Antibody mutations against head decoration protein

The target is head decoration protein from Alphaproteobacteria: MGIVFQEGRHAGEFLVSEGNGNIARETGTIKAGVGHLEAGAVLGQITADKTFVPVNPDATDGSQTAKAILFAGVNATTTAQRATLMVRLCEVNAEALVWPSGTTGAEIAAALAQLADHFIIAR

The starting antibody Fv, numbered sequentially along each chain: VH: EVQLVESGGDLVKPGGSLKLSCAASRFTIKNYGLSWVRQTPDKRLEWVATITAYNNDTYYPDSVKGRFTISRDNAKNTLYLQMSSLRSEDTAMYYCARNLDPENIYWGQGTSVTVSS VL: DVVMTQTPLSLPVSLGDQASISCRSSQSLLYDDGYNYLHWYLQKPGQSPKVLMYKASIRKSGVSDRFSGSGSGTDFTLKISRVEAEDLGVYFCSQSYDDPVTFGAGTKLELK

This is the structural model for those sequences.
């Protein structure tokens, strides 16, 4: 078999395991104006309005801290979108996570440690 | 209070180019998704471009994709819309907006673009 | 894209009349949080559009209680209990249920 390049970001494909029932997932609001987000996008939360955006290590509005992983892709270019988020008590495939362009290895490691504070364990 | 002031609207011929500006005051534009929305002479409103907060990803509907470019200069706190290959159907009042979320939307006053022979 | 259909396109009134404007969407705007993501804007002459109501029935701060919104799913109504001169202009409905935001064609509220 030759090399197969997989492009799709299917809902929950990053997910290895999760806690019993619905304990690992919450519905959150993706802020309008963030564009197209894919399943596995690592998110921070804006403290002022509780909306979720792509994690931004350079921010000071709360979004600098990784808090959730997007379960299924959304388009939030002009609209805020309710979305299923992995927020605790799950294992994830680190290689299937989606990071903002230019995110460094050190920033990824820090974000994974932040997610681990909520028992989101990257493997 | 948040203020947005558009400028640069003009009369241009089909196939021409034009650059619109939107000067923002009383907020820092880099922290917000910013959009252009246009209103055609029959009063219809349509979204034409968005630039995202922080990472500057850009999005357009098919009607303008490849012809319009949204950008911003955070040091000047100014949003831009570069329009090229203009067509008569691009004739409209162009508004800039901070976020299109109805609870938090702010509109500029608009700048008029007319594309005709 | 979600198509928004407004009726009527022109609504002549006398001051003091009750006015009613209808908006229909091509798909349900009701989210699982119980809210309809349908909004109303008023564009007064010479001005940009301003938000009047959001989520079908919530008046923006400062908007007179003469305005009320109702409806769910695909059919929505804006009512003005007593039209005043300050209410004249073009009313738009919009949806933010699905990207991109789309608008109705507008209803011009004008004096007979």
């Amino acid at each position: 078999m030759g090399i197969v390049f997989q492009e799709g970001r299917h809902a929950g494909e990053f997910l290895v395991s999760e806690g019993n029932g619905n304990i690992a997932r919450e519905t959150g609001t993706i802020k309008a104006g963030v564009g197209h987000l894919e399943a596995g996008a690592v998110l921070g939360q804006i403290t002022a309005d509780k909306t979720f955006v792509p994690v931004n290590p350079d921010a000071t509005d709360g979004s600098q801290t990784a808090k959730a992983i997007l379960f299924a892709g959304v388009n939030a270019t002009t609209t805020a979108q309710r979305a299923t988020l992995m927020v605790r008590l799950c294992e994830v495939n680190a290689e299937a996570l989606v990071w903002p362009s230019g995110t460094t290895g050190a920033e990824i490691a820090a974000a994974l440690a932040q997610l681990a504070d909520h028992f989101i364990i990257a493997r | 209070e948040v203020q947005l002031v558009e400028s640069g609207g003009d009369l241009v011929k089909p196939g021409g180019s034009l650059k619109l500006s939107c000067a923002a005051s009383r907020f820092t534009i880099k922290n917000y998704g910013l959009s252009w929305v246009r209103q055609t002479p029959d009063k219809r409103l349509e979204w034409v471009a968005t630039i995202t907060a922080y990472n500057n990803d850009t999005y357009y509907p098919d009607s303008v994709k490849g012809r319009f470019t949204i950008s911003r200069d955070n040091a000047k706190n100014t949003l831009y819309l570069q329009m090229s290959s203009l067509r008569s159907e691009d004739t409209a009042m162009y508004y800039c907006a901070r976020n299109l979320d109805p609870e938090n939307i702010y509109w500029g006053q608009g700048t008029s673009v007319t594309v005709s022979s | 894209d979600v198509v928004m259909t407004q009726t009527p396109l022109s609504l002549p009134v006398s001051l003091g009349d009750q006015a009613s404007i209808s908006c229909r969407s091509s798909q349900s705007l009701l989210y699982d949080d119980g809210y309809n993501y349908l909004h109303w804007y008023l564009q007064k002459p010479g001005q940009s559009p301003k938000v009047l109501m959001y989520k079908a029935s919530i008046r923006k701060s400062g908007v007179s209680d003469r305005f009320s919104g109702s409806g769910s799913g695909t059919d929505f109504t804006l009512k003005i209990s007593r039209v005043e001169a300050e209410d004249l202009g073009v009313y738009f409905c919009s949806q933010s249920y699905d990207d991109p935001v789309t608008f109705g064609a507008g209803t011009k509220l004008e004096l007979k």

All structures and binding outcomes here are computed predictions, not measurements.

Round 1. Does heavy T52V + heavy Y59Q do anything to binding at all? Prediction: Yes, it weakens it greatly, and the starting design remains the reference. Heavy Y59 lies against target G35, H36 and T77 and hydrogen bonds to the H36 backbone, whereas glutamine keeps only T77. Heavy V52 adds target G35 to its V34 contact, and new contacts form with target K31, A32 and G33. Losing the tyrosine probably outweighs these gains, though neither mutation is tested alone.

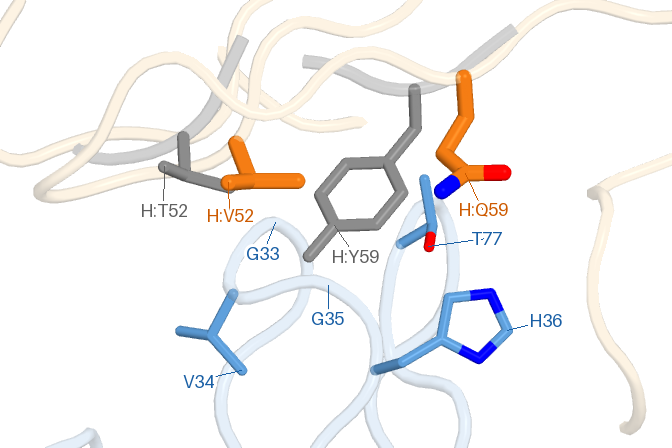
Heavy Y59Q and T52V beside target V34, G35, H36 and T77, with old side chains gray, new ones orange and target residues blue. Only one of the repeated predictions is pictured each time, with dashes for its possible hydrogen bonds; only those that persist from model to model count as bonds in the text.

Round 2. How does heavy Y59N + heavy L100M change binding? Prediction: It erodes binding severely. In the reference, heavy Y59 covers target G35, H36 and T77, and heavy L100 meets target T78. The variant cannot be placed reliably, so its contacts offer no explanation, although asparagine is plausibly too short to replace the ring.

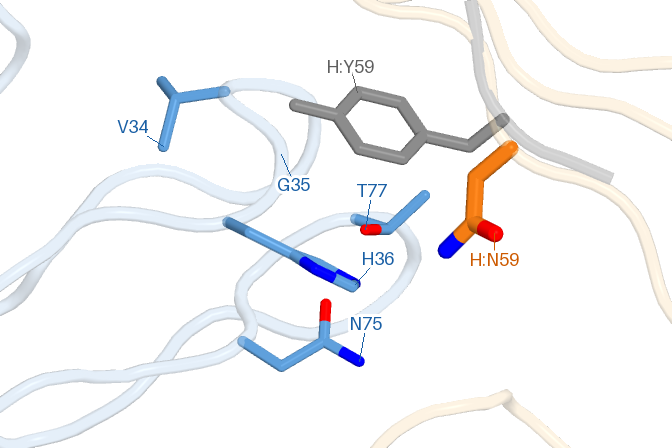
Heavy Y59N, laid onto the earlier design's pose, near target G35, H36 and T77.

Round 3. How does heavy T52A + light Y31D stack up against the reference on binding? Prediction: Ahead of it, so this becomes the reference. Light Y31 hydrogen bonds to target Q81 and leans on R82; aspartate instead forms a salt bridge with that arginine. Heavy A52 only grazes target V34, where threonine rests against it, and heavy W47 loses target T77. However, heavy A53 gains a backbone hydrogen bond with target G33, perhaps because its smaller neighbor lets the chains approach. Either mutation could supply the gain.

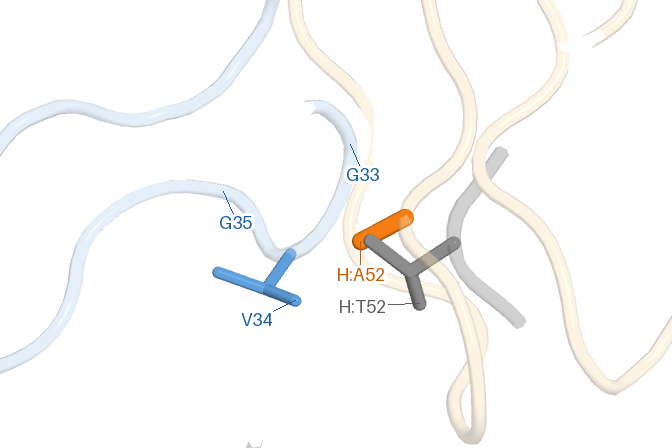
Heavy T52A beside target G33, V34 and G35.

Round 4. How would heavy I51T + light D32K change engagement with the target? Prediction: It leaves engagement about unchanged, and the reference stays. Heavy position 51 loses a faint contact with target G33. Lysine gives up the salt bridge from light D32 to target R82, while light Y37 settles against that arginine. This bridge appears dispensable, possibly because light D31 also pairs with the charge.

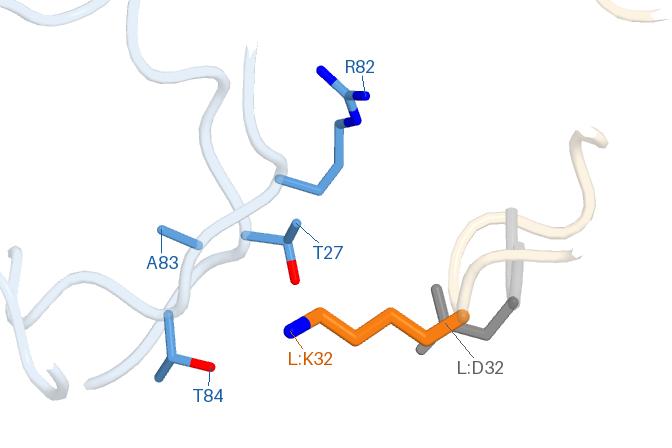
Light D32K near target T27, R82 and T84.

Round 5. Does heavy A53L + heavy N104D affect binding at all? Prediction: Yes, it strengthens it, and both mutations join the reference. Leucine keeps the backbone bond to target G33 and reaches target V34 and V53. Next door, heavy Y54 leaves target V53 and N56 for L37 and a backbone bond with V34. Heavy D104 just brushes target K31, where asparagine has no lasting contact. The hydrophobic fit between leucine and the valines is the likelier cause, but it is not isolated.

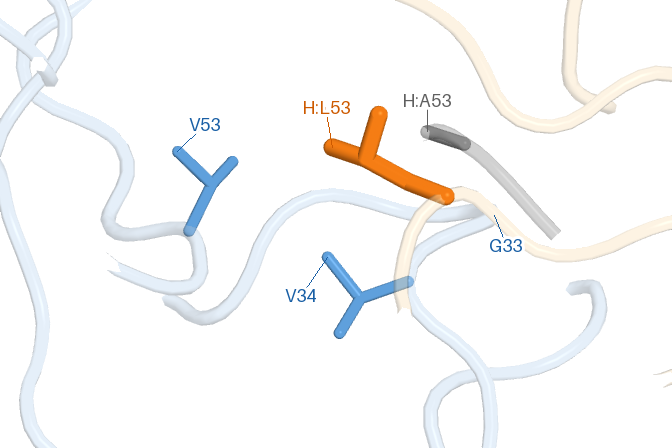
Heavy A53L with target G33, V34 and V53.

Round 6. Briefly, what does heavy L53P + light Y37W do to binding? Prediction: It erodes binding sharply. Proline still touches target V34 but loses V53 and the backbone bond to G33. Heavy Y54 also loses its hold on target V34 and L37, returning to N56. Proline has no amide hydrogen and restricts the backbone, which may disrupt this pairing. Light W37 makes fuller contact with target R82 than tyrosine does, without rescuing the variant.

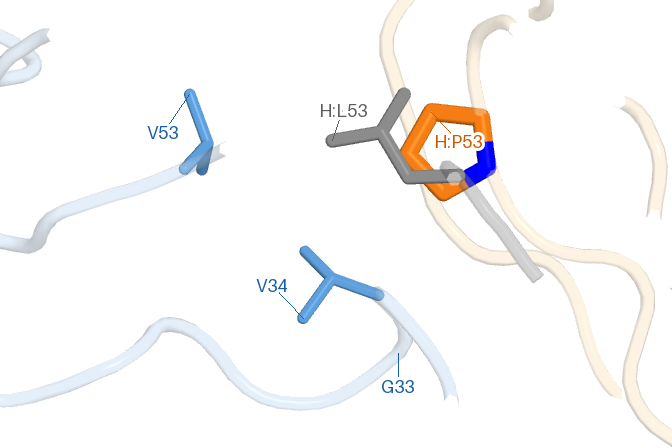
Heavy L53P with target G33, V34 and V53.

Round 7. How does heavy L53R + heavy D101E compare with the reference on binding? Prediction: Behind it. Arginine retains target G33 and V53 and adds a salt bridge to target D61. Heavy E101 reaches target T79 and A80, bonding to the A80 backbone, where aspartate only skims the surface. Yet heavy positions 53 and 54 both lose target V34, backbone bond included, and heavy Y54 loses target L37. The new polar contacts seem a poor exchange for that snug fit.

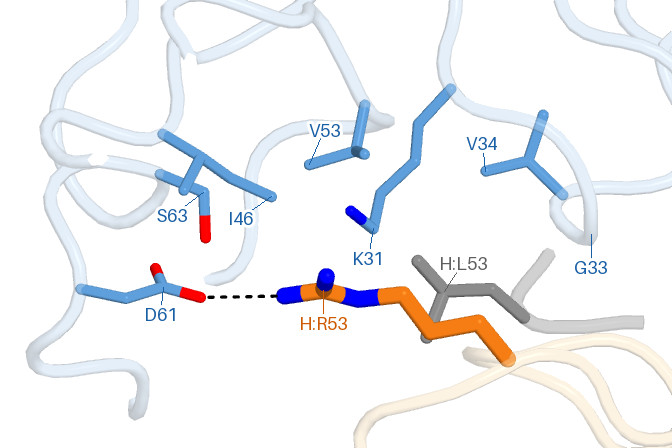
Heavy L53R among target G33, V34, V53 and D61.

Round 8. How would heavy Y59G + light Y37F alter engagement? Prediction: It weakens engagement greatly. Glycine loses all of the tyrosine's contacts with target G35, H36 and T77. Light F37 loses a marginal contact with target R82, the light D32 salt bridge disappears, and heavy N99 leaves target A32. With three different replacements now present in much poorer variants, heavy Y59 looks important, although each comes with a second mutation.

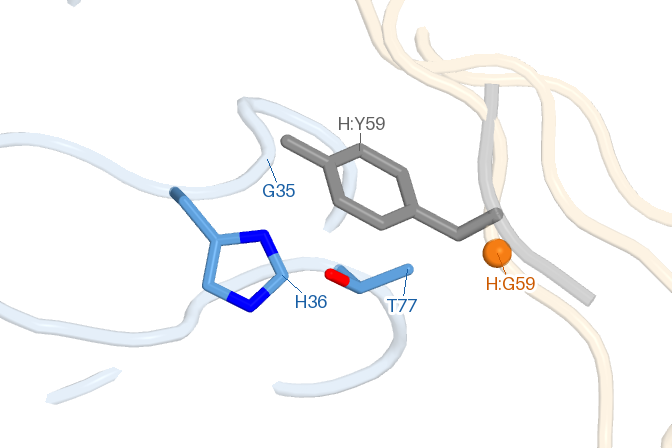
Heavy Y59G beside target G35, H36 and T77.

Round 9. Does heavy G33E + light S96H make any difference to binding? Prediction: Yes, it weakens it drastically. In the reference, heavy G33 sits just within reach of target G33, and light S96 rests on target T79. Larger side chains might crowd either spot, but with no dependable structure for the variant, the cause stays open.

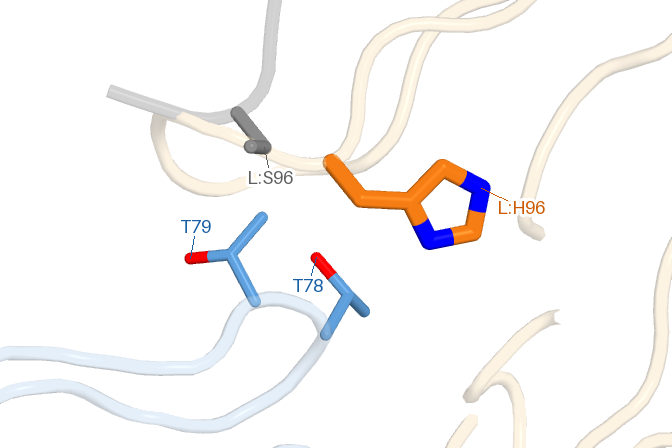
Light S96H near target T78 and T79.

Round 10. In short, how does heavy Y54F + light V101T change binding? Prediction: It leaves binding essentially as is, and neither mutation is kept. Phenylalanine preserves the backbone bond with target V34 and the contacts with V34, L37, P54 and P100, suggesting that this nonpolar patch has little use for the hydroxyl. Light T101 loses valine's packing against target T78 but still bonds to it through the backbone.

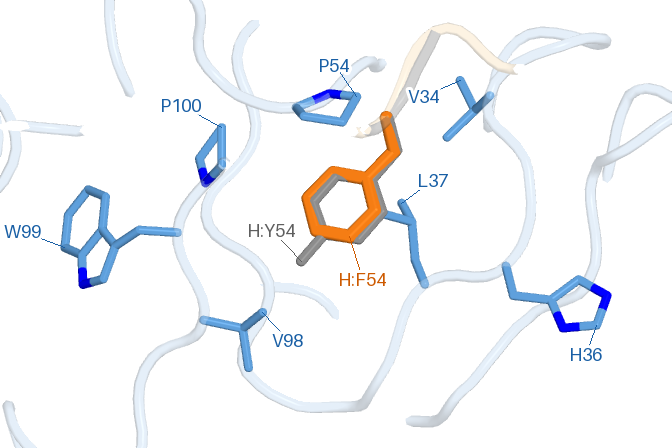
Heavy Y54F among target V34, L37, P54 and P100.

Round 11. Where does heavy D104E + light D99S stand against the reference on binding? Prediction: Behind it. Light D99 nestles against target N75, T77, T78 and T79, bonding to the backbone of all three threonines and the side chains of the last two. Serine makes several hydrogen bonds, including a new one to target N75, but loses the packing and the T77 bond. A carboxylate probably fills this loop better. Heavy E104 turns a faint contact with target K31 into a salt bridge, but also approaches the like charge of target D49.

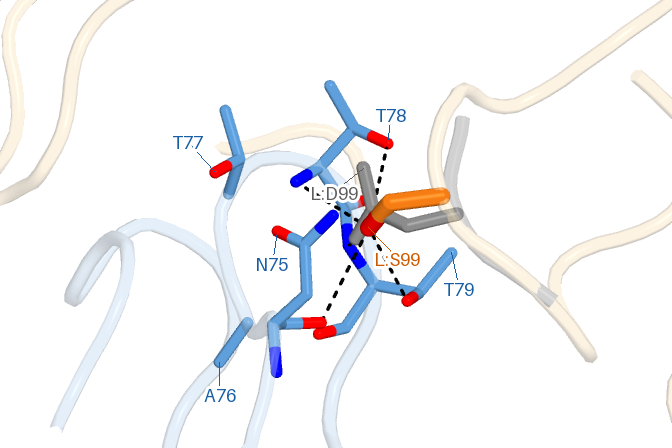
Light D99S beside target N75 through T79.

Round 12. What would light D31I + light V101A do to engagement? Prediction: It leaves engagement much the same, so the reference stands. Isoleucine gives up the salt bridge to target R82, suggesting that the bridge gained in round 3 is not essential here. Alanine loses valine's packing against target T78 but keeps the backbone hydrogen bond, as threonine does. That bond may matter more than the side chain at light position 101.

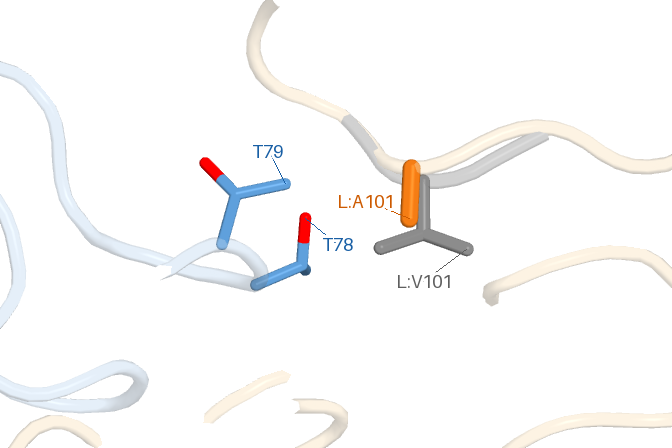
Light V101A next to target T78 and T79.

Round 13. Does heavy D101T + light D99S do anything to binding? Prediction: Yes, it weakens it greatly. Serine again loses the aspartate's packing, and now lacks bonds to the backbone of both target T77 and T79. Heavy T101, like the aspartate it replaces, only skims the target, while heavy N99 loses target A32. The drop exceeds that of round 11, so the accompanying heavy mutation appears to matter too.

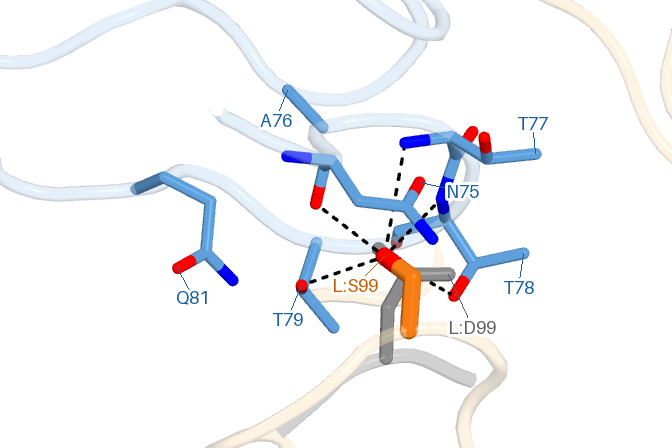
Light D99S with target N75 through T79 and Q81.

Round 14. Put briefly, how does heavy L53F + light Y37R affect binding? Prediction: It erodes binding severely. Phenylalanine keeps leucine's contacts with target G33, V34 and V53, but heavy Y54 loses its backbone bond to target V34, and heavy N55 lets go of target S101. Light R37 puts a positive charge beside target R82, which tyrosine only grazes. Charge repulsion, a loop displaced by the bulkier ring, or both could be responsible.

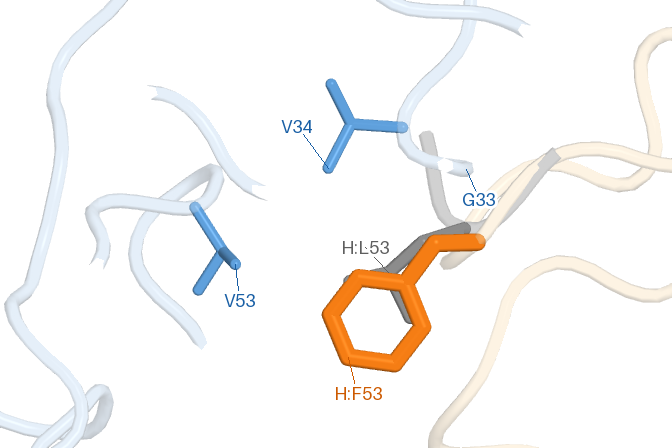
Heavy L53F with target G33, V34 and V53.

Round 15. How does heavy T28S + light A56V stack up against the reference on binding? Prediction: Roughly level, and the pair is not carried forward. Neither position makes a lasting target contact before or after mutation, which probably explains why these modest changes are tolerated.

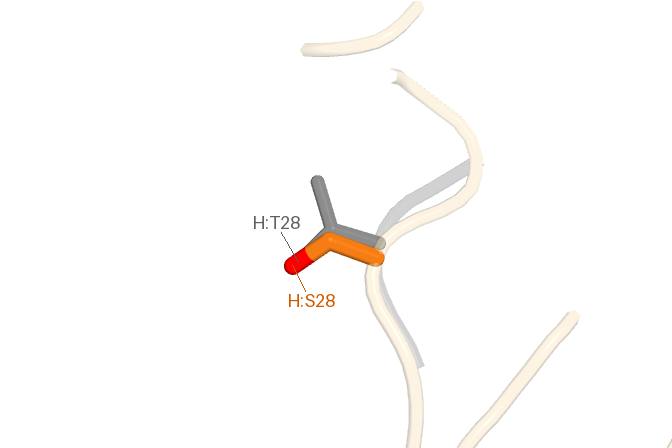
Heavy T28S, with no target residue close enough to be drawn.

Round 16. How would light S96N + light D99L change engagement? Prediction: It weakens engagement sharply. Leucine touches target T77 and T78, but its nonpolar side chain makes none of the aspartate's hydrogen bonds. Light N96 trades serine's contact with target T79 for a backbone bond to T78. Other contacts shift as well, with heavy W47 losing target T78 and light D31 losing its salt bridge. The missing hydrogen bond network is the most plausible cause.

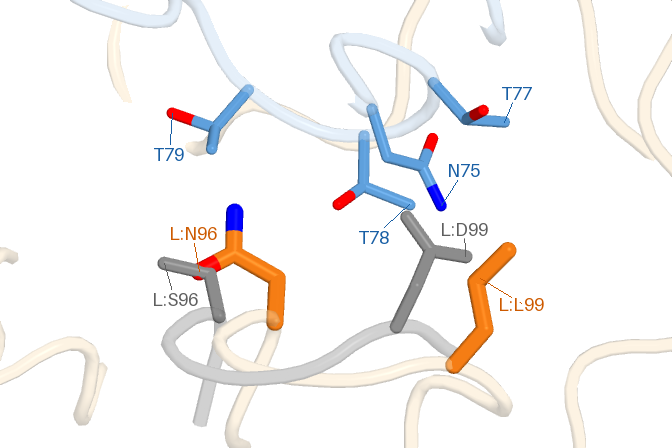
Light D99L and S96N near target N75, T77, T78 and T79, with the old binder laid onto the new pose.

The best design is the reference from round 5, carrying heavy T52A + heavy A53L + heavy N104D + light Y31D. It is predicted to bind far better than the start.

Its sequence: VH: EVQLVESGGDLVKPGGSLKLSCAASRFTIKNYGLSWVRQTPDKRLEWVATIALYNNDTYYPDSVKGRFTISRDNAKNTLYLQMSSLRSEDTAMYYCARNLDPEDIYWGQGTSVTVSS VL: DVVMTQTPLSLPVSLGDQASISCRSSQSLLDDDGYNYLHWYLQKPGQSPKVLMYKASIRKSGVSDRFSGSGSGTDFTLKISRVEAEDLGVYFCSQSYDDPVTFGAGTKLELK

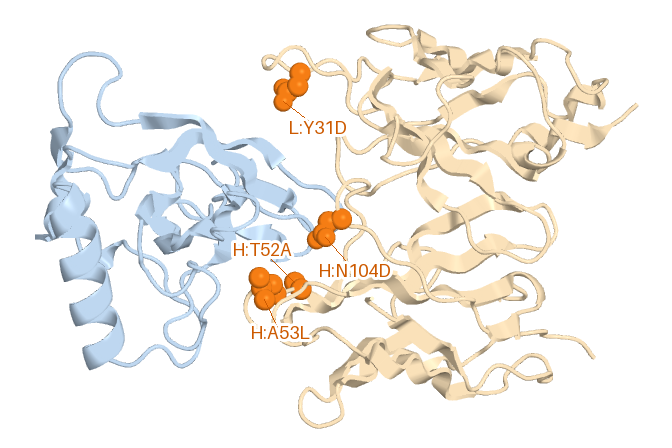
The whole final complex, with the target pale blue, the binder pale orange and side chains that differ from the start as orange spheres.

The predictions favor keeping two anchors: tyrosine at heavy 59, spanning target G35, H36 and T77, and aspartate at light 99, hydrogen bonding into the target loop from T77 to T79. They also favor backbone pairing with target G33 and V34, supported by a small residue at heavy 52, leucine at heavy 53 and either tyrosine or phenylalanine at heavy 54. Because the mutations come in pairs, these preferences are inferences.

Aspartates at light 31 to 33 complement target R82, though the bridge from either light 31 or 32 can go with little predicted cost. Light 101 accepts threonine or alanine, both of which keep its backbone bond.

The predictions argue against replacing either anchor, and against proline, arginine or phenylalanine at heavy 53. They also suggest caution with a positive charge at light 37 and added bulk at heavy 33 or light 96. An extra salt bridge is not expected to repay the loss of close packing and backbone hydrogen bonds.